The target is a beta-hydroxyacyl-ACP dehydratase from Flavobacteriales, an enzyme of bacterial fatty acid synthesis. Its site spans several loops, a helix and a strand, and the binder is a nanobody, numbered sequentially along its chain. All structures and binding outcomes here come from computation, not experiment.

Target sequence: MTTSKKIPAVDLIPQKEPFVFVDHVFDFTDKMFKSTFEVPENHVFVEDGELLKAGFVEVVAQSLAAGLTFFNKDESPKIGFIGEVKGFKINGKAKVKDVLDVAVEVQNEVFNVLIISGKISIQGNLIAEGLLKLVIQDQ

Starting nanobody: QVQLQESGGGLVQAGGSLRLSCAASGSISGFDALTWYRQAPGKQREWVATMFGSGRTVYASSVEGRFTLSRDNAKNTVYLQMNSLKPEDTAVYYCNLYLEDDAYWGQGTQVTVSS

Co-folded model of the target and the binder:
Amino acid sequence: MTTSKKIPAVDLIPQKEPFVFVDHVFDFTDKMFKSTFEVPENHVFVEDGELLKAGFVEVVAQSLAAGLTFFNKDESPKIGFIGEVKGFKINGKAKVKDVLDVAVEVQNEVFNVLIISGKISIQGNLIAEGLLKLVIQDQ
Amino acid sequence: QVQLQESGGGLVQAGGSLRLSCAASGSISGFDALTWYRQAPGKQREWVATMFGSGRTVYASSVEGRFTLSRDNAKNTVYLQMNSLKPEDTAVYYCNLYLEDDAYWGQGTQVTVSS
């Protein structure tokens, strides 16, 4: 299922300002969805007009959390955290006012661990990608 | 590959202080960010504070003015000094390190603040 409606992420994640790294989620399929994040001028992870590398990882992590929350909104809530990030390649820069286009794909699930592919593009150019492990905890 | 060990947790009365340590098994020179999170029972992990490689620090509003980050590069350790502790600060505290395109997590240390 593909939808063009962008859904605000603010009520889909537990994080609050100033630690927010996702604006909208959209285009849901069985294992994939997209999000956007416009880099704010005064974001705490911005230095010298650029988003720090750790911010790219958080963009993907919060995009994942928002997308899974929305996709599963009719089910019991689950608590999860990122347990591992390996080889997150950053080949470009994200400056203030850049709009990050994020693609998230659930590649595999083993017990309570999801293997997630995250990709970040700016105006169609891939600037970062990597794999994350999301650990789902029962409440 | 780096392993992280948190320590310094314990039981303390409200108004008291604790200093948490996040010690790395190797050099943390050049890290991008070191972040403390906390998780109370039945709640999501909450961001507490981040130290960037530049030395700049940022804090959640709930802890700003009470918690302070510092680092000792010779010991590959970042500290979280927690003052004026409140029962609401009770949680398992985890450190997370972003270094060389990888992220590492410790196993957590329990902080319990009694009223």

CDR1 meets the target's helix at Lys53 and Ala54, and CDR2 covers its Val44–Glu47 loop. CDR3 reaches the helix and runs along target Val85–Phe88. Each mutant is built on and compared with the parent sequence, the best design so far.

## Mutant 1: D32G/V58D/D101G

Binder Asp32 touches target Lys53 and hydrogen-bonds to the Ala54 backbone, Val58 rests on target Val44, and Asp101 pairs backbones with target Phe88. The mutant underperforms badly in silico, with no reliable pose. The glycines may loosen the loops, while Asp58 would put a charge against a hydrophobic residue.

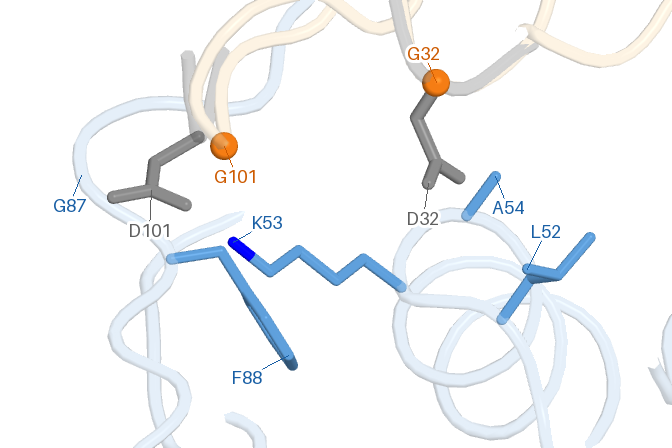
D101G and D32G overlaid on the parent's pose, with old side chains gray, new ones orange, and target Lys53, Ala54 and Phe88 blue. These views use one predicted model apiece and draw its polar contacts as dashes; the discussion ignores those that don't recur across predictions.

## Mutant 2: D32E/D101N

The same aspartates, at the target's helix and Phe88, change conservatively. This pair outperforms in silico and becomes the parent sequence. Glu32 adds contact with target Leu52 and a hydrogen bond to the Lys53 backbone, while Asn101 keeps the backbone pairing. Glutamate's extra reach may help, though neither edit is tested alone.

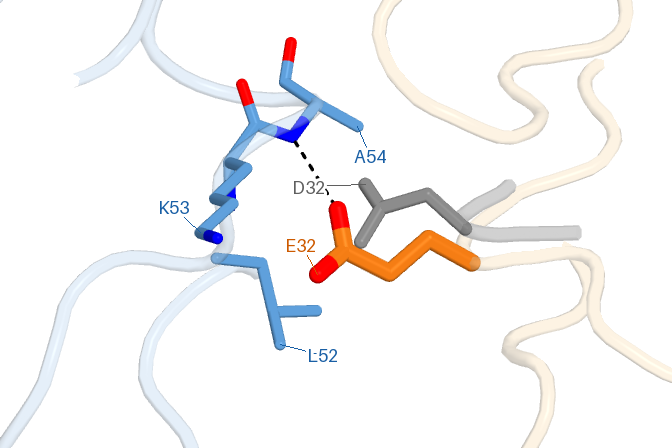
D32E beside target Leu52, Lys53 and Ala54.

## Mutant 3: F52H/Y98W/D102L

Binder Phe52 lies against target Phe45 and Leu52, Tyr98 against target Lys53, Ala54 and Val57, and Asp102 touches target Lys86 and bonds to the Gly87 backbone. In silico, the mutant underperforms. The pose shifts, and although Trp98 also reaches target Val85, His52 trades its hydrophobic partners for Val44's backbone and Glu47. Leu102, whose side chain cannot hydrogen-bond, disengages, probably adding to the cost.

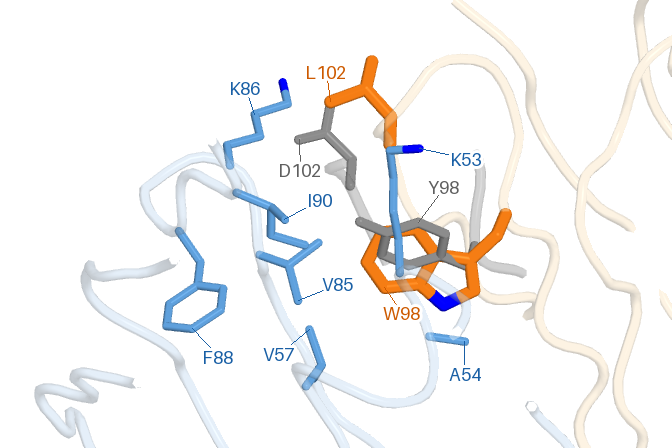
Y98W and D102L near target Lys53, Val57, Val85 and Lys86.

## Mutant 4: Y98I/Y104D

Binder Tyr98 covers the target's helix, while Tyr104 only grazes target Lys86. The result underperforms in silico. Asp104 gains a salt bridge to Lys86, but Ile98 retains only Ala54, and binder Glu32 loses contacts too. Helix coverage seems to matter more than the new charge pair.

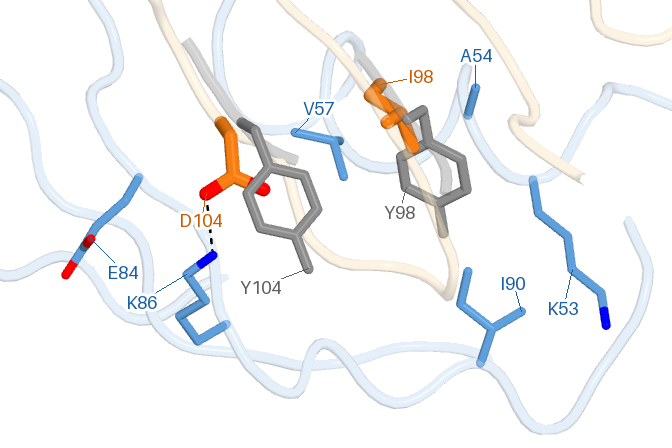
Y98I and Y104D with target Lys53, Ala54, Val57 and Lys86.

## Mutant 5: R56I/D102H/Y104E

Binder Arg56 forms a salt bridge with target Glu47 and bonds to the Val44 backbone. Asp102 holds the target's Gly87 backbone, and Tyr104 brushes its Lys86. This combination underperforms by a wide margin in silico. The nanobody docks differently, with Ile56 on target Gly83 and the other new residues unengaged, perhaps because polar anchors are gone from both loops.

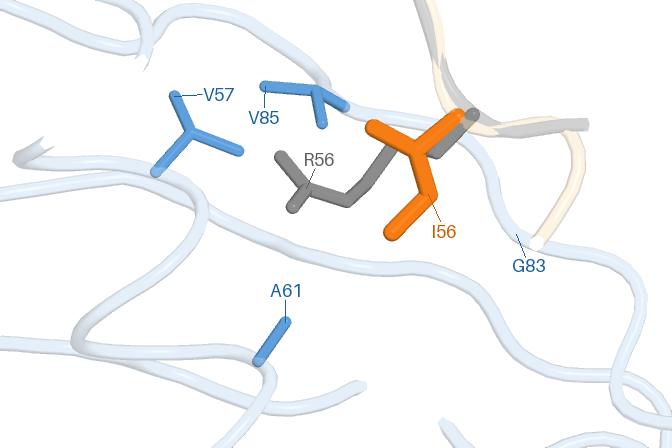
R56I near target Gly83 and Val85, with the old binder overlaid on the new pose.

## Mutant 6: E32Y/V58I/N101L

Binder Glu32 bonds to the target's helix backbone, Val58 touches target Val44, and Asn101 pairs with target Phe88. In silico, the mutant heavily underperforms. Ile58 adds target Phe45, and Leu101 meets Lys53, Phe88 and Ile90, but the hydrogen bonds at binder positions 32 and 101 vanish. Extra hydrophobic contact apparently cannot replace them.

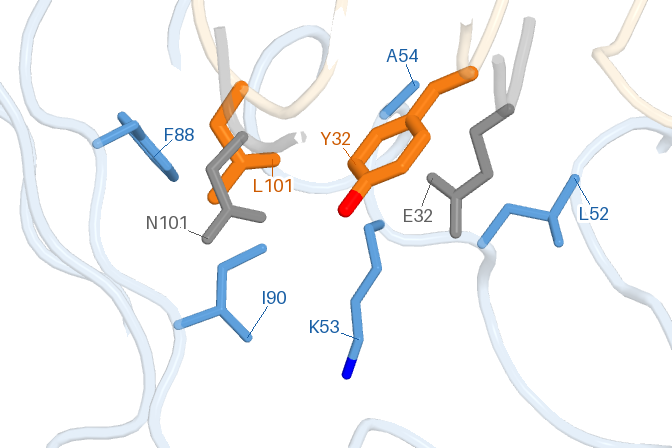
N101L and E32Y among target Lys53, Ala54, Phe88 and Ile90.

## Mutant 7: T50Y/R56L/V58W

These CDR2 residues contact the target's loop: Thr50 at Phe45, Arg56 at Val44 and Glu47, and Val58 at Val44. The mutant underperforms sharply in silico and yields no dependable pose. Leucine cannot form the salt bridge, and the large rings may crowd the loop.

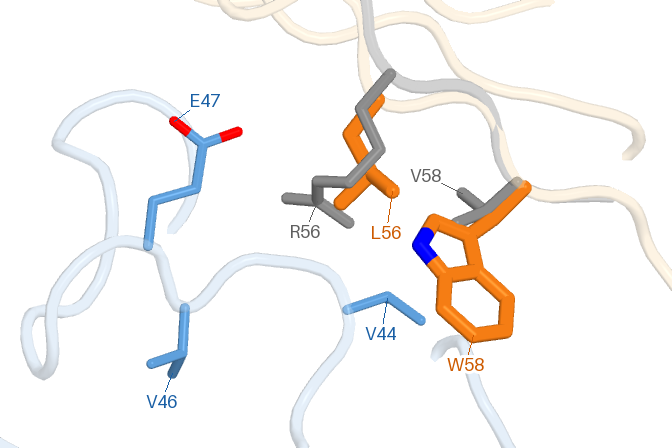
R56L and V58W overlaid on the parent's pose, near target Val44 and Glu47.

## Mutant 8: F52Y/N101Y/Y104S

Binder Phe52 contacts target Phe45 and Leu52, Asn101 pairs with target Phe88, and Tyr104 skims target Lys86. A large drop follows: the mutant underperforms in silico. In a shifted pose, Tyr52 leaves Phe45 for Val44, Tyr101 touches Ile90 instead of pairing, and Ser104 has no partner. Lost framework contacts suggest the disturbance spreads.

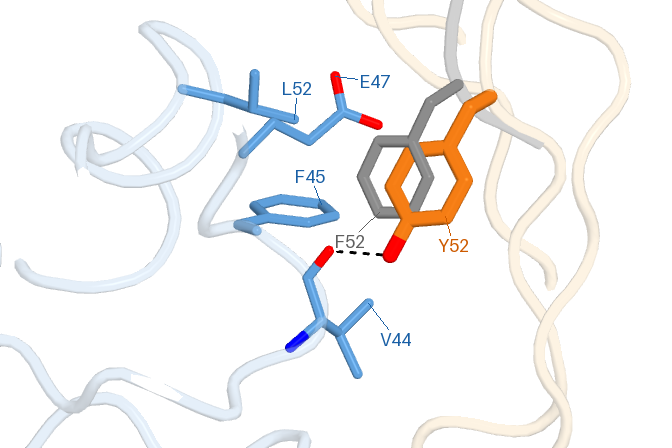
F52Y beside target Val44, Phe45 and Leu52.

## Mutant 9: A33F/T50Y/R56W

Binder Ala33 lightly touches target Ala54, Thr50 sits on target Phe45, and Arg56 pairs with target Glu47. The mutant severely underperforms in silico, and no trustworthy pose emerges. So much aromatic bulk may not fit, and the salt bridge is again impossible.

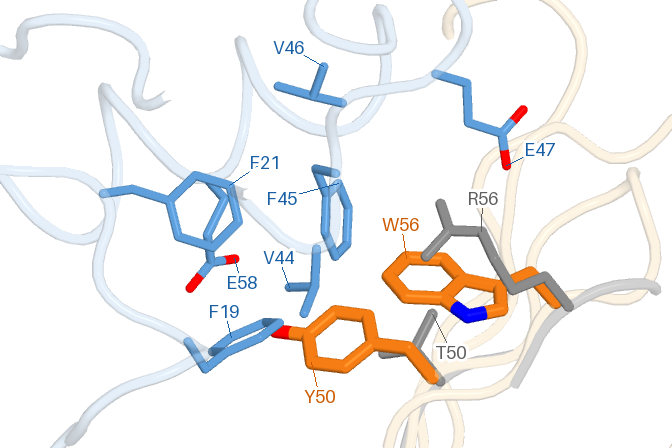
R56W and T50Y overlaid on the parent's pose, near target Val44, Phe45 and Glu47.

## Mutant 10: E32Y/Y98V/N101L

Binder Glu32 and Tyr98 share the target's helix, and Asn101 pairs with its Phe88. In silico, this set underperforms greatly. Tyr32 and Leu101 lose their positions' hydrogen bonds, as in mutant 6, and Val98 reaches only target Ala54. Like isoleucine, valine looks too small to span the helix.

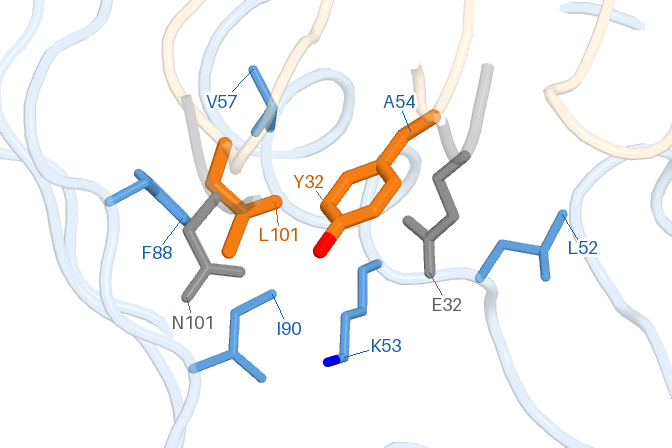
N101L and E32Y with target Lys53, Ala54, Phe88 and Ile90.

## Mutant 11: F31I/F52L/N101D

Binder Phe31 has no stable partner, Phe52 lies on target Phe45 and Leu52, and Asn101 pairs with target Phe88. The mutant underperforms in silico. Ile31 stays unengaged, while binder Leu52 keeps Phe45 and swaps target Leu52 for Glu47. Asp101 exchanges its backbone pairing for a salt bridge to target Lys53, possibly a poor trade, though aspartate did pair in the starting design.

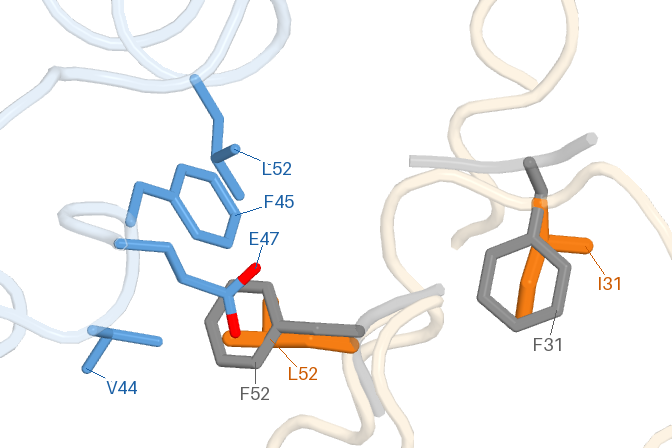
F52L and F31I, with target Phe45, Glu47 and Leu52.

## Mutant 12: E32V/A33W/F52M

Binder Glu32 bonds to the target's helix, Ala33 grazes its Ala54, and Phe52 covers its Phe45 and Leu52. Here the mutant underperforms by far in silico. Met52 preserves its contacts, and Trp33 spreads across target Phe21, Phe45 and the helix. However, Val32 makes no hydrogen bonds and framework bonds disappear, perhaps because tryptophan pries the partners apart.

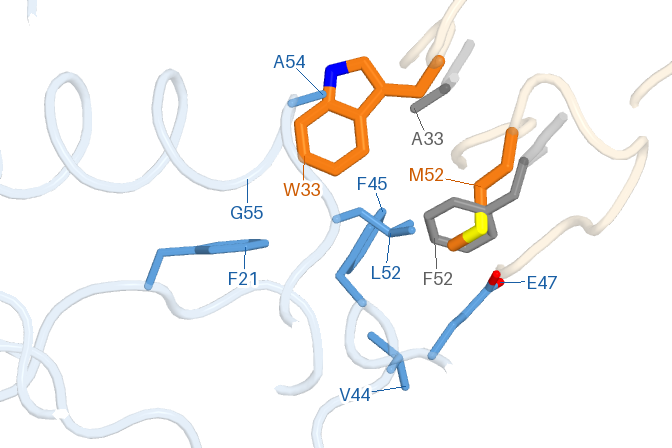
F52M and A33W near target Phe21, Phe45, Leu52 and Ala54.

## Mutant 13: T50Y/D102E/A103G

Binder Thr50 touches target Phe45, Asp102 bonds to the target's Gly87 backbone, and Ala103 rests on and pairs with its Val85. In silico, the mutant underperforms drastically. Tyr50 still meets Phe45, but Glu102 and Gly103 only skim the target. A longer acid and a flexible glycine probably spoil CDR3's close fit.

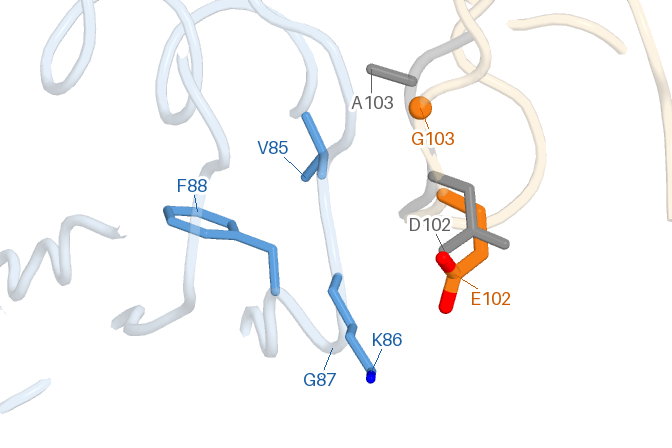
D102E and A103G along target Val85, Lys86 and Gly87.

## Mutant 14: F52L/V58Y/D102S

Binder Phe52 contacts target Phe45 and Leu52, Val58 meets target Val44, and Asp102 engages target Lys86 and Gly87. The mutant outperforms in silico and is the new parent sequence. Binder Leu52 keeps both partners and adds Glu47, Tyr58 stays on Val44, and Ser102 retains the Gly87 bond, so no charge seems necessary there. Binder Trp47 and Thr50 also reach target Val44, perhaps improving the fit. F52L appeared in mutant 11 too, so it does not ensure a gain.

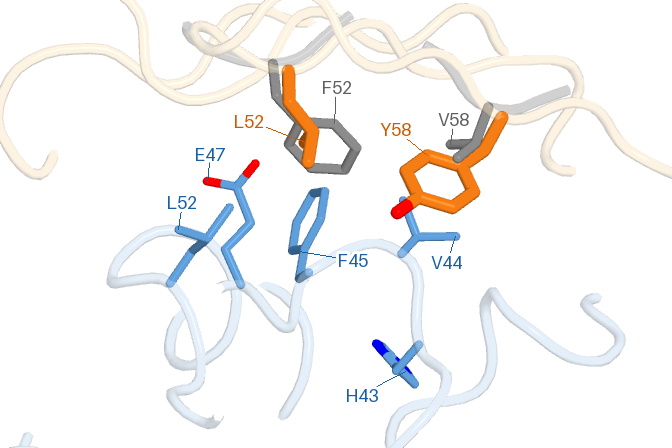
F52L and V58Y against target Val44, Phe45, Glu47 and Leu52.

## Mutant 15: Y98K/S102I/Y104Q

Binder Tyr98 now touches target Phe45, Ala54 and Val57 and hydrogen-bonds to Glu58. Ser102 holds the target's Gly87 backbone, and Tyr104 brushes its Glu84 and Lys86. This mutant underperforms steeply in silico. The pose moves, none of the new residues holds a contact, and binder Asn101 loses its pairing. Lysine likely suits the hydrophobic patch poorly, and isoleucine lacks serine's hydroxyl.

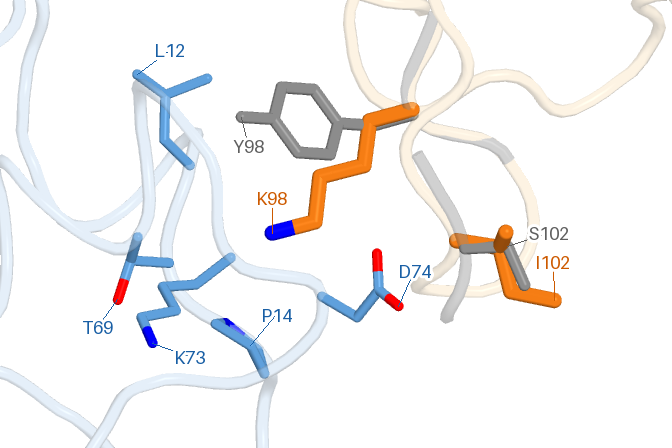
Y98K and S102I with target Leu12, Pro14 and Lys73, the old binder overlaid on the new pose.

## Mutant 16: A33V/Y98F/E100D

Binder Ala33 touches target Phe45, Tyr98 covers the helix and bonds to target Glu58, and Glu100 has no lasting contact. In silico, the mutant outperforms, taking over as the parent sequence. Val33 meets both Phe45 and Ala54, Phe98 lies across Lys53, Ala54 and Val57, and Asp100 remains free. Snugger hydrophobic packing is a plausible cause, and the tyrosine hydroxyl appears dispensable.

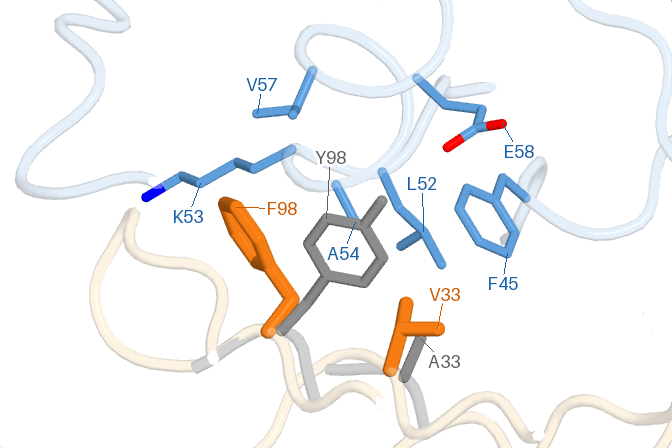
Y98F and A33V with target Phe45, Lys53, Ala54 and Val57.

## Mutant 17: E32L/T35V/S54Y

Binder Glu32 bonds to the target's helix, Thr35 grazes its Phe45, and Ser54 hydrogen-bonds to its Glu47. The mutant underperforms badly in silico, without a credible pose. Leucine cannot make glutamate's bonds, and tyrosine may be too long to replace serine.

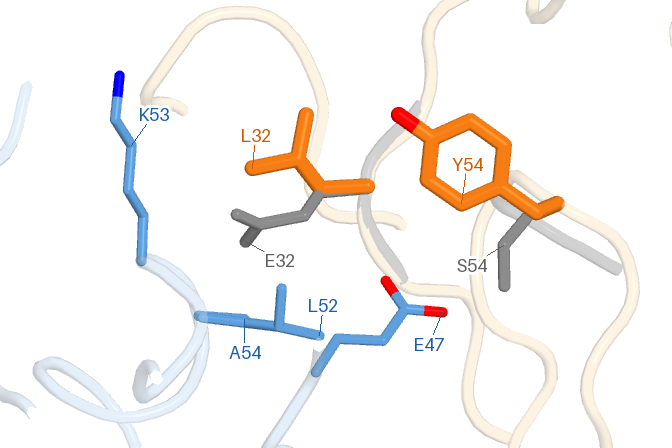
E32L and S54Y overlaid on the parent's pose, near target Glu47, Lys53 and Ala54.

## Mutant 18: E32A/F98W/Y104N

Binder Glu32 and Phe98 both engage the target's helix, while Tyr104 skims its Glu84 and Lys86. In silico, the mutant underperforms by a large margin. Trp98 keeps the helix contacts, but Ala32 and Asn104 make none and the pose shifts. Losing glutamate is a likely cause, though tryptophan's bulk may contribute.

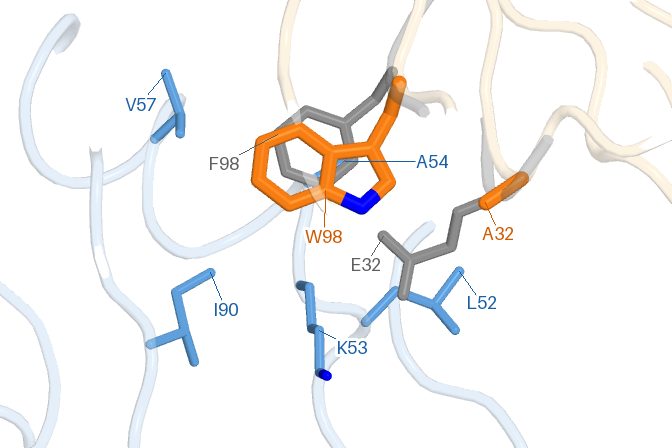
F98W and E32A beside target Leu52, Lys53, Ala54 and Val57.

## What this target wants

Mutant 16 is the best overall and far outperforms the starting nanobody in silico. It carries D32E/A33V/F52L/V58Y/Y98F/E100D/D101N/D102S.

Final sequence: QVQLQESGGGLVQAGGSLRLSCAASGSISGFEVLTWYRQAPGKQREWVATMLGSGRTYYASSVEGRFTLSRDNAKNTVYLQMNSLKPEDTAVYYCNLFLDNSAYWGQGTQVTVSS

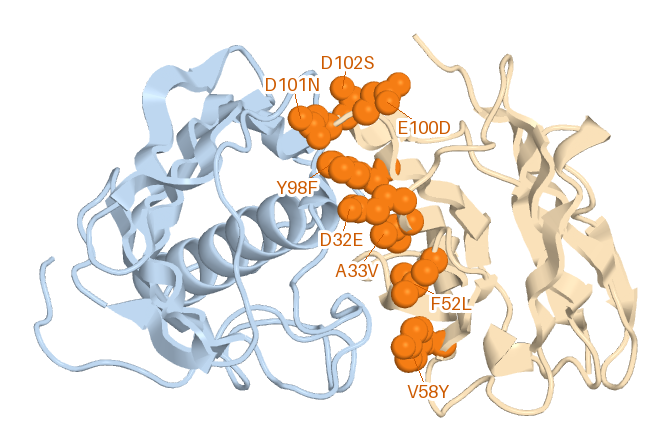
The final complex, with the target pale blue, the binder pale orange and changed side chains as orange spheres.

At the target's helix, the predictions favor glutamate at binder position 32 for backbone hydrogen bonds, a modest hydrophobic residue at 33, and phenylalanine at 98. Along target Val85–Phe88, they favor Asn101, Ser102 and Ala103, compact residues that preserve bonds to the backbone.

At the target's Val44–Glu47 loop and nearby Leu52, they favor packing from binder Thr50, Leu52 and Tyr58, with Ser54 bonding to Glu47. Binder framework residues Tyr37, Gln39, Gln44, Arg45, Trp47 and Trp105 complete the modelled interface.

Because edits came in groups, single-position lessons remain inferences. The predictions disfavor large rings at binder positions 33 and 50, small or charged residues at 98, and bulky ones at 101 and 102. Hydrophobic replacements for Arg56 also accompany poor results, although it has no contact in the final model. Above all, they argue against giving up hydrogen bonds to the target's backbone for extra hydrophobic bulk.